Design review of a minibinder against ribosome hibernation promoting factor

A proline at the start of a helix is the landmark of this site on ribosome hibernation promoting factor from Planctomycetota. The helix continues with exposed glutamates, and beside it runs the target's N-terminal strand. The binder is a 64-residue minibinder. All structures and outcomes here are computed predictions that may well hold but have not been checked by experiment.

Target sequence, possibly one domain of the protein: MQFKVHGMNVGLTPSLVEHIEGRLSVALDGFSERIRQVIVRLSRDHSHEDSHEMTLKVQVDMGGVGTVYLEQDEHDLYAAVDMAATRLKRSVRRKINRQRDKQRPLGTGSASMSFAW

Starting design: DMVQDLNKPSPEAKALGEIAFNIYKRGGKEAAERFLAVVKEESPDDPQLYFYAAYLFLRAVRNQ

Here is the predicted structure of the unmutated complex.
């Protein structure tokens, strides 16, 4: 899977970028064959002078399965990455499972209403 | 705005990252960081060279 990191008013250091790639790769390890690209966008909120929150946006492109988006706001980008990694694993798994259920409505889907009606 | 495509480092950056990792294995983290500092100082017009070399070094340390 491929990684891209965009910094919007946020300086990207080798340490931060390696942490992002390392934590997200571990979280997504079971899904790497499905994932085409992971795009991470980091931004600092400049709407209010007293705000020190940083926004982490993660996009996981899985081709035909679709795309997962996640946003995480934290004071600390390293903490944001750690929280995002945990949440992302669940979101990607749910997306893959939901897509599979759509393609197999009989005998597999919980939302199938296409029986004897 | 800064964009880092982690899958497209130059062959030179890859070689420098491997050198830094070999130095780390023999002489520890501080020796590797001194080597990377030289890379940064000798390539002021190519800050991406240092960036990718340092990133690849850190990734190699994580994956060992």
């Amino acid at each position: 899977m491929q990684f891209k990191v965009h910094g919007m008013n946020v300086g990207l250091t080798p340490s931060l970028v390696e942490h992002i790639e390392g934590r997200l790769s571990v979280a997504l390890d079971g899904f790497s064959e499905r994932i085409r690209q992971v795009i991470v966008r980091l931004s600092r909120d400049h709407s209010h002078e007293d705000s020190h929150e940083m926004t982490l946006k993660v996009q996981v492109d899985m081709g035909g399965v679709g795309t997962v988006y996640l946003e995480q706001d934290e004071h600390d980008l390293y903490a944001a990455v750690d929280m995002a990694a945990t949440r992302l694993k669940r979101s990607v798994r749910r997306k893959i499972n939901r897509q599979r259920d759509k393609q197999r409505p009989l005998g597999t889907g919980s939302a199938s209403m296409s029986f004897a009606w | 705005d800064m964009v880092q495509d982690l899958n497209k480092p130059s062959p030179e950056a890859k070689a420098l990252g491997e050198i830094a990792f070999n130095i780390y294995k023999r002489g520890g983290k501080e020796a590797a960081e001194r080597f990377l500092a030289v890379v940064k100082e000798e390539s002021p017009d190519d800050p991406q060279l240092y960036f990718y070399a340092a990133y690849l070094f850190l990734r190699a340390v994580r994956n060992q």

In the starting model, the binder's N-terminal strand pairs with the target's, with backbone hydrogen bonds from binder M2, Q4 and L6 to target G7, V5 and F3, respectively. The binder's third helix lies against the target's helix. Binder F51, A54 and L58 surround the proline, target P14, while binder Y55 and R62 meet target E18 farther along. Each candidate is made from the best design so far, called the current lead, and is compared with it. The starting design is the first lead, and all mutations are in the binder.

Candidate 1. L6M+L58I is expected to weaken binding. In the current lead, L6 sits in the loop just past the binder's strand and rests against target F3, V17 and E21, while L58, on the third helix, covers target P14, S15 and E18. Methionine is longer and more flexible than leucine, and isoleucine branches closer to the backbone, so either could disturb a close fit. The model cannot place this variant on the target with confidence, which leaves the new contacts unknown, and the loss cannot be assigned to either mutation. Both leucines stay.

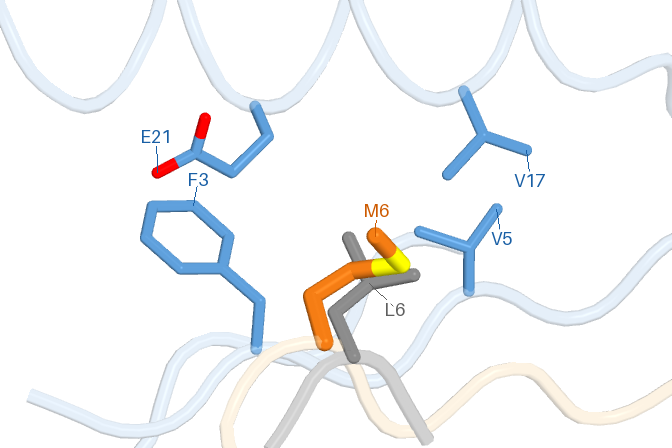
L6M beside target F3, V5, V17 and E21, with the old side chain in gray, the new one in orange and the target's residues in blue. Only one of the repeated predictions is pictured each time, with dashes for its possible hydrogen bonds; the text goes by what most predictions agree on, which may be fewer bonds.

Candidate 2. The Q4M+Y55R variant is predicted to lose affinity for the target. Binder Q4 takes part in the strand pairing with target V5, and Y55 lies against target V17 and E18. Arginine might seem a natural partner for the nearby glutamates, but it gives up the broad aromatic face that covers V17. That is only a possible cause, because the mutations come together and the variant has no reliable modelled position on the target. Neither is kept.

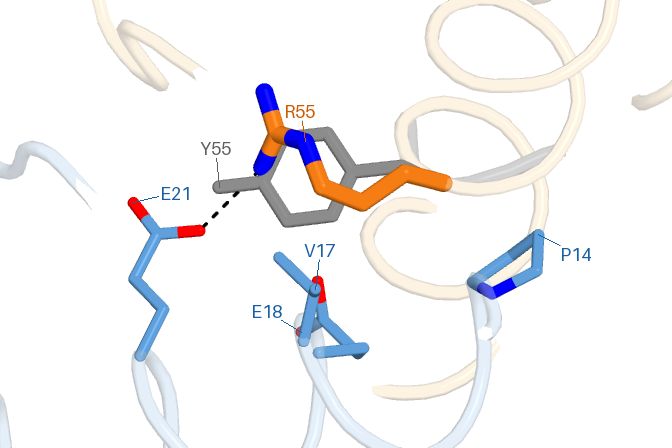
Y55R with target P14, V17, E18 and E21.

Candidate 3. For A37S, the predicted binding verdict is neutral. Position 37 is on the binder's second helix, and neither alanine nor serine makes lasting contact with the target. Adding a small hydroxyl group there appears to matter little to the interface, and the current lead keeps its alanine.

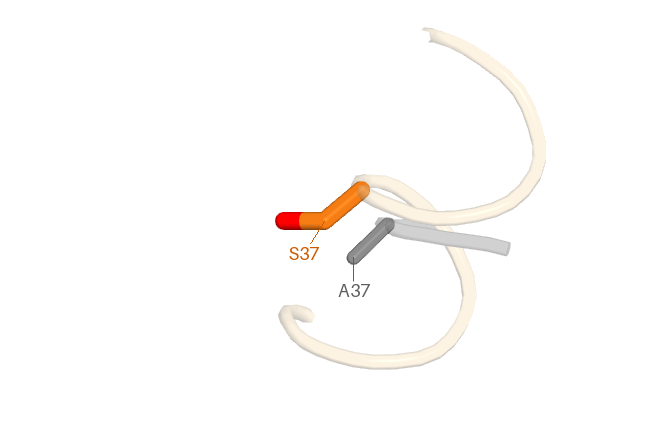
A37S, with no target residue near enough to be drawn.

Candidate 4. With Q4I, computed affinity is greatly improved. Isoleucine keeps the backbone hydrogen bond to target V5 and adds no direct contact, although on the third helix binder R62 gains a hydrogen bond to the backbone of target E18. The contacts alone hardly explain so large a gain. A reasonable inference is that isoleucine, whose β-branched side chain favors an extended backbone, holds the binder's strand in the shape needed for pairing. Its nonpolar character may also suit the neighborhood of target V5, L12 and V17. This variant becomes the current lead.

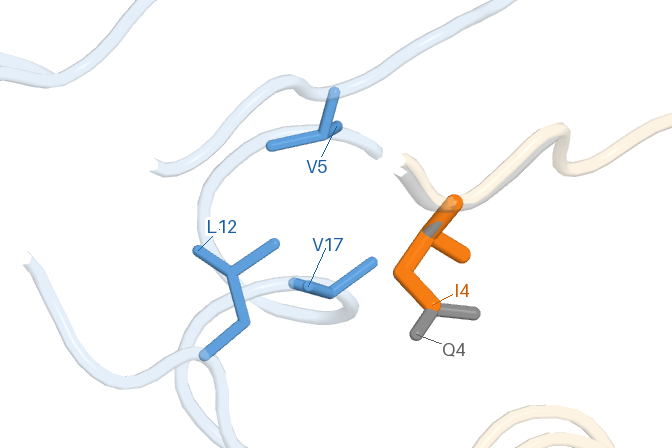
Q4I with target V5, L12 and V17.

Candidate 5. Next is M2F+F51I, which is modelled as a much looser binder than the current lead. Phenylalanine at position 2 preserves the backbone bond to target G7 but loses the contact methionine makes with target L12. On the third helix, F51 fits against target L12, T13, P14 and V17, whereas the smaller isoleucine only grazes L12, P14 and V17. Binder R62 also loses touch with target G22. Both mutations thin the packing around L12, which probably explains the loss, though their shares cannot be separated. Both are dropped.

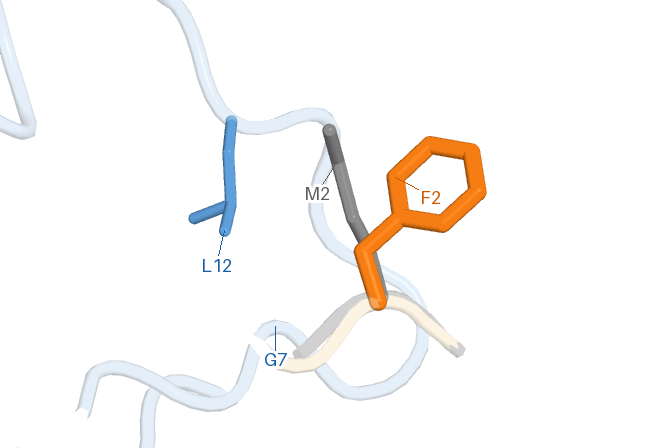
M2F with target G7 and L12.

Candidate 6. F51Y has a strongly unfavorable predicted effect on binding. Tyrosine retains the ring's contacts with target L12, T13, P14 and V17, and even adds hydrogen bonds to the backbone of L12 and T13, so the contacts do not account for the result. A hydroxyl must shed its water to enter a largely nonpolar site, and it needs extra room. Those costs may exceed what the new bonds return. F51 stays.

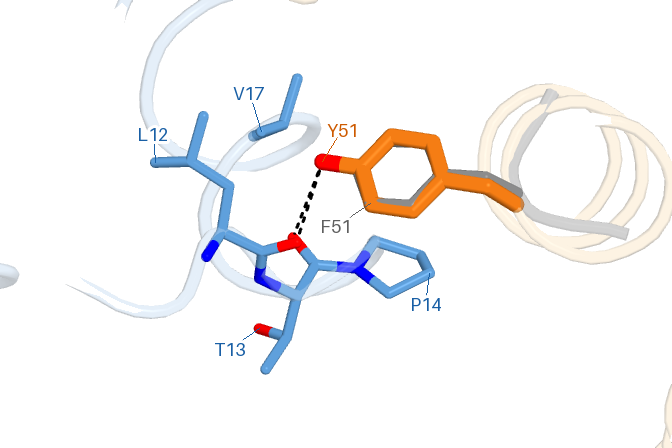
F51Y with target L12, T13, P14 and V17.

Candidate 7. L58F+R59E is expected to weaken binding sharply. Phenylalanine touches the same target residues as leucine, P14, S15 and E18. Next to it on the third helix, R59 only brushes target E18 and E21, and its replacement puts a negative charge close to E21. Binder R62 loses both its bond to the E18 backbone and its contact with G22. Added bulk and charge repulsion are each plausible causes, and this pair cannot distinguish them. The current lead is unchanged.

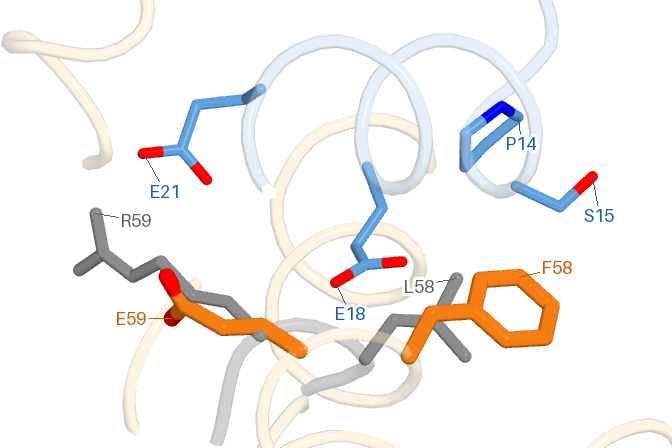
L58F+R59E with target P14, S15, E18 and E21.

Candidate 8. The R59L variant is predicted to bind with less affinity than the current lead. Leucine stays at the fringe of target E18 and E21, as arginine does, and binder R62 no longer rests on target G22. Since electrostatic attraction acts without close packing, R59 may be useful simply as a positive charge facing an acidic surface. Leucine would forfeit that attraction, and it is not carried forward.

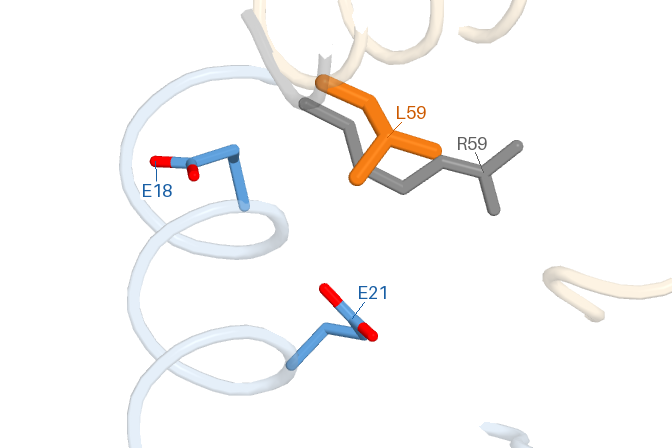
R59L with target E18 and E21.

Candidate 9. For L58F alone, the computed verdict on binding is strongly unfavorable. The ring again meets target P14, S15 and E18, and binder R62 again loses its hydrogen bond to the E18 backbone. This mutation is therefore enough to produce a large predicted loss like that of candidate 7, without the charge reversal. The likely reading is that a rigid ring fits less well than leucine between the helices and shifts how they meet. L58 stays.

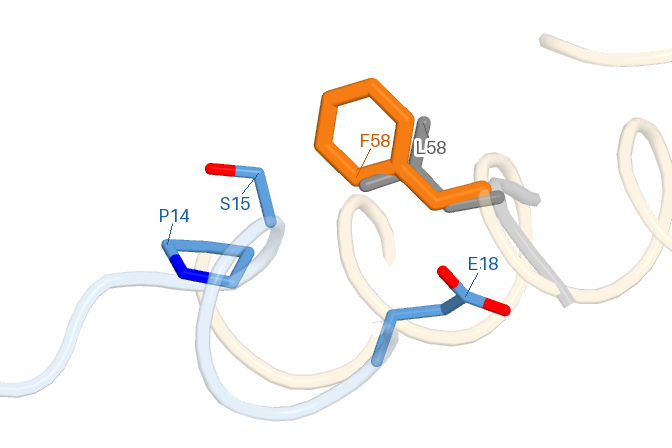
L58F with target P14, S15 and E18.

Candidate 10. With D5Q+A54M, predicted affinity is compromised. Glutamine lies against target K4, as the aspartate on the binder's strand does, but has no negative charge to complement it. Methionine touches target P14, as alanine does, while placing much more bulk there. Binder V3 gains a contact with K4, and R62 loses its bond to the E18 backbone. Lost charge or crowding at the proline could be responsible, and neither mutation is isolated. Both are set aside.

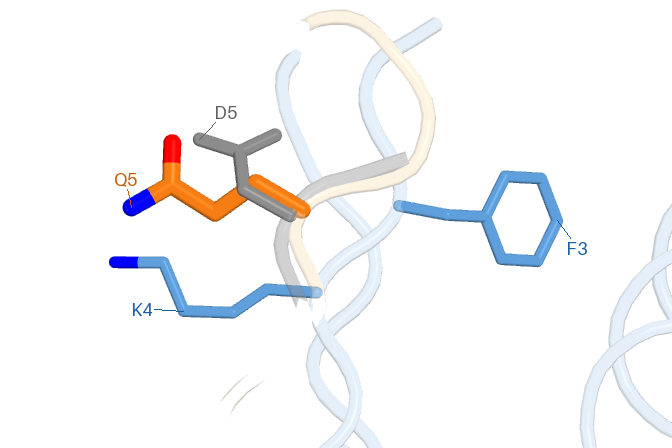
D5Q with target F3 and K4.

Candidate 11. The mutation under evaluation is R59Q, and the resulting binder is modelled as looser than the current lead. Glutamine remains in marginal contact with target E18 and E21, and the bond from binder R62 to the E18 backbone disappears. A polar replacement thus fares poorly, as the nonpolar leucine does. Both remove the positive charge, which supports the inference that charge is what R59 contributes. The arginine is retained.

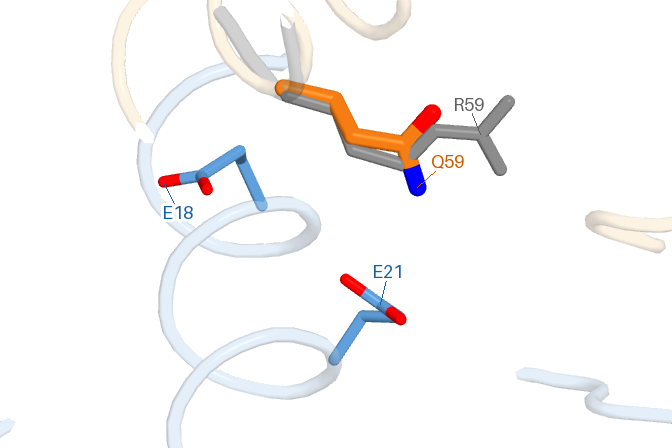
R59Q with target E18 and E21.

Candidate 12. The predicted effect of R59E+R62K on binding is heavily unfavorable. In the current lead, R62 forms salt bridges with target E18 and E21, bonds to the E18 backbone, and lies against E18 and G22. Lysine keeps only the salt bridge to E18, perhaps because its single amino group cannot span the partners that arginine's broad guanidinium reaches. Meanwhile E59 again brings like charge near E21, and binder L58 loses contact with E18. The hold on this acidic stretch appears to loosen overall, but neither mutation can be singled out, and neither is kept.

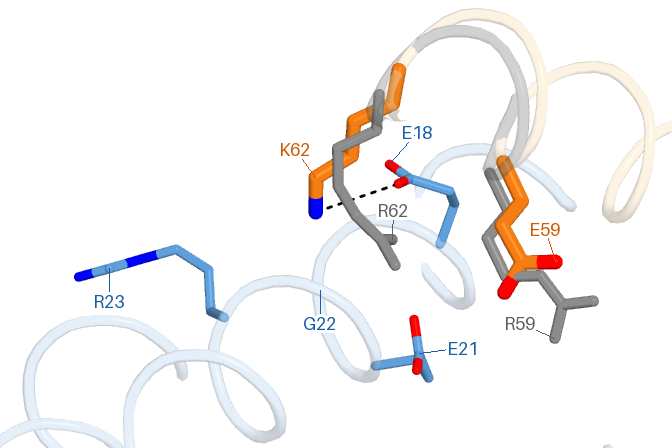
R59E+R62K with target E18, E21, G22 and R23.

Candidate 13. I4W is expected to reduce binding strength. Tryptophan maintains the backbone bond to target V5 and reaches target L12, which isoleucine does not. The added contact brings no net benefit in the model. This suggests that a compact, β-branched side chain matters more at this strand position than extra nonpolar surface. I4 stays.

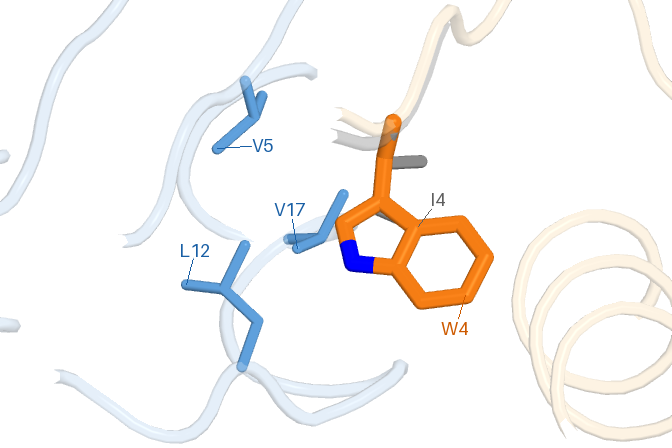
I4W with target V5, L12 and V17.

Candidate 14. The D5E variant is predicted to give up affinity for the target. Glutamate keeps the contact with target K4 and adds a salt bridge to it, so the contacts offer no explanation. An exposed salt bridge between long, flexible side chains is often worth little, because water competes for both charges and pairing restricts their motion. The charge is unchanged here, so charge alone cannot be why the model prefers aspartate. D5 is retained.

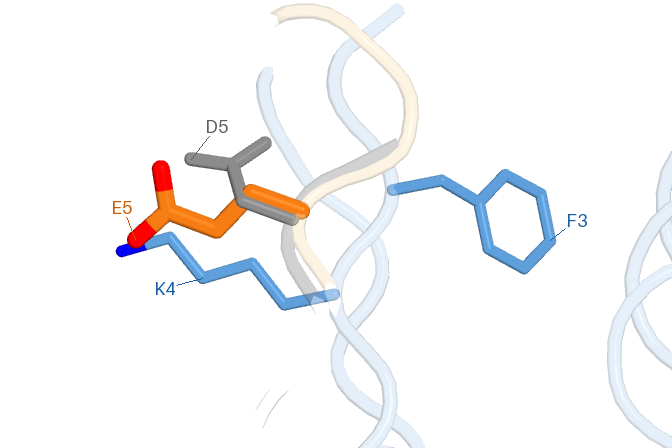
D5E with target F3 and K4.

Candidate 15. For M2F+D5L, the modelled binding verdict is strongly unfavorable. This time phenylalanine keeps both the backbone bond to target G7 and the contact with L12. Leucine still touches target K4, now as a nonpolar neighbor to a charged residue, and binder R62 loses contact with G22. These modest changes do not clearly explain a large loss. M2F appears in both this candidate and candidate 5, which makes it suspect, but it is never tested alone. Neither mutation is adopted.

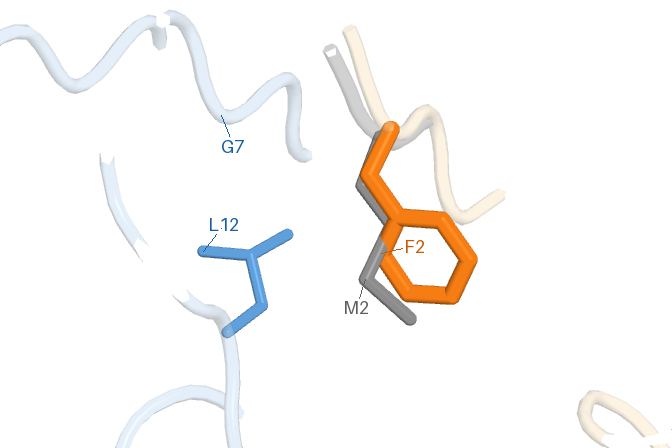
M2F with target G7 and L12.

Candidate 16. With E42L+Q48L, computed affinity is improved. Position 42 is on the binder's second helix and position 48 on its third, and neither has a persistent contact with the target before or after mutation. Any benefit is presumably indirect. Leucine favors helices and may firm up the binder's own fold, and removing E42 makes the binder less negative as it faces an acidic patch. The contacts confirm neither idea, and the credit belongs to the pair. Both mutations join Q4I in the current lead.

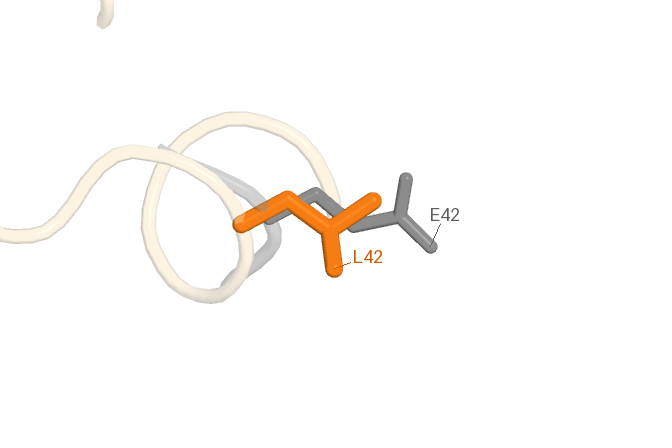
E42L, with no target residue close enough to be shown.

Candidate 17. The combination I4L+L58Y gives a binder predicted to be looser than the current lead. Leucine keeps the backbone bond to target V5 and adds contact with V17, while tyrosine covers target P14, S15 and E18 as L58 does. Binder L6 gains a contact with V5, and Y55 loses the one it has with E21 in this lead. The result agrees with a preference for β-branching at position 4 and with the poor showing of a ring at position 58, but it cannot establish either. I4 and L58 stay.

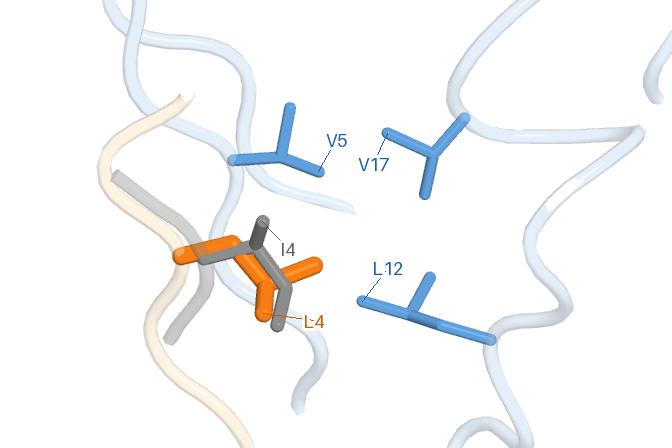
I4L with target V5, L12 and V17.

Candidate 18. Y55W has essentially no predicted effect on binding. Tryptophan lies against target V17 and E18, as tyrosine does, but lacks its contact with E21. Either aromatic face seems able to cover this part of the target's helix, and the tyrosine hydroxyl appears dispensable. With no expected gain, the current lead keeps Y55.

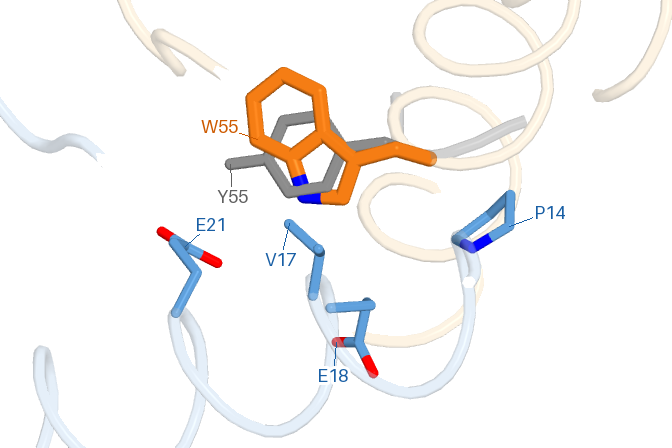
Y55W with target P14, V17, E18 and E21.

The best design overall is candidate 16, which carries Q4I+E42L+Q48L. It is predicted to bind far better than the starting design, and its interface is modelled with confidence.

Final design: DMVIDLNKPSPEAKALGEIAFNIYKRGGKEAAERFLAVVKELSPDDPLLYFYAAYLFLRAVRNQ

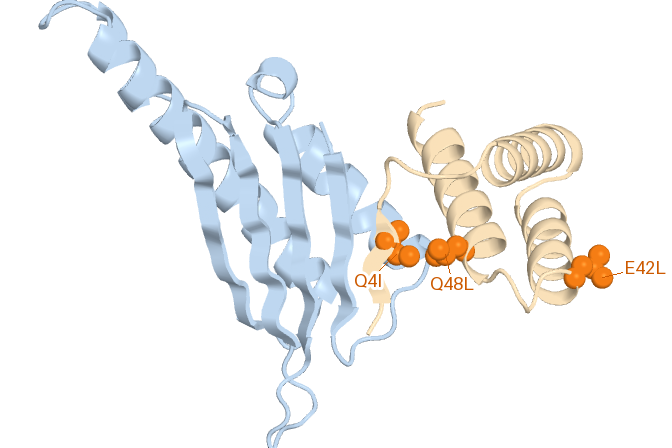
The final complex, with the target in pale blue, the binder in pale orange and the side chains that differ from the start as orange spheres.

Along the target's N-terminal strand, the predictions favor backbone pairing through binder positions 2, 4 and 6, with compact, β-branched isoleucine at position 4 as the largest single gain. M2 against target L12 and L6 against target F3, V17 and E21 are worth retaining, though they are only changed in combination with other mutations. Opposite target K4, aspartate at position 5 does better than glutamate.

Around target P14, the predictions favor closely fitted nonpolar side chains: phenylalanine at binder position 51, leucine at 58 and, on weaker evidence, alanine at 54. Position 55 accepts tyrosine or tryptophan over target V17 and E18. Facing target E18 and E21, the preferred designs keep arginine at 62 for its salt bridge to E18 and arginine at 59, apparently for its charge. Away from the interface, the leucine pair at 42 and 48 helps in the model.

The changes the predictions advise against are a hydroxyl on the ring at position 51, an aromatic ring at 58, tryptophan at 4, and a neutral or acidic residue at 59. Extra contacts are an unreliable guide on this target, since F51Y, I4W and D5E each add an interaction and each is predicted to bind less well.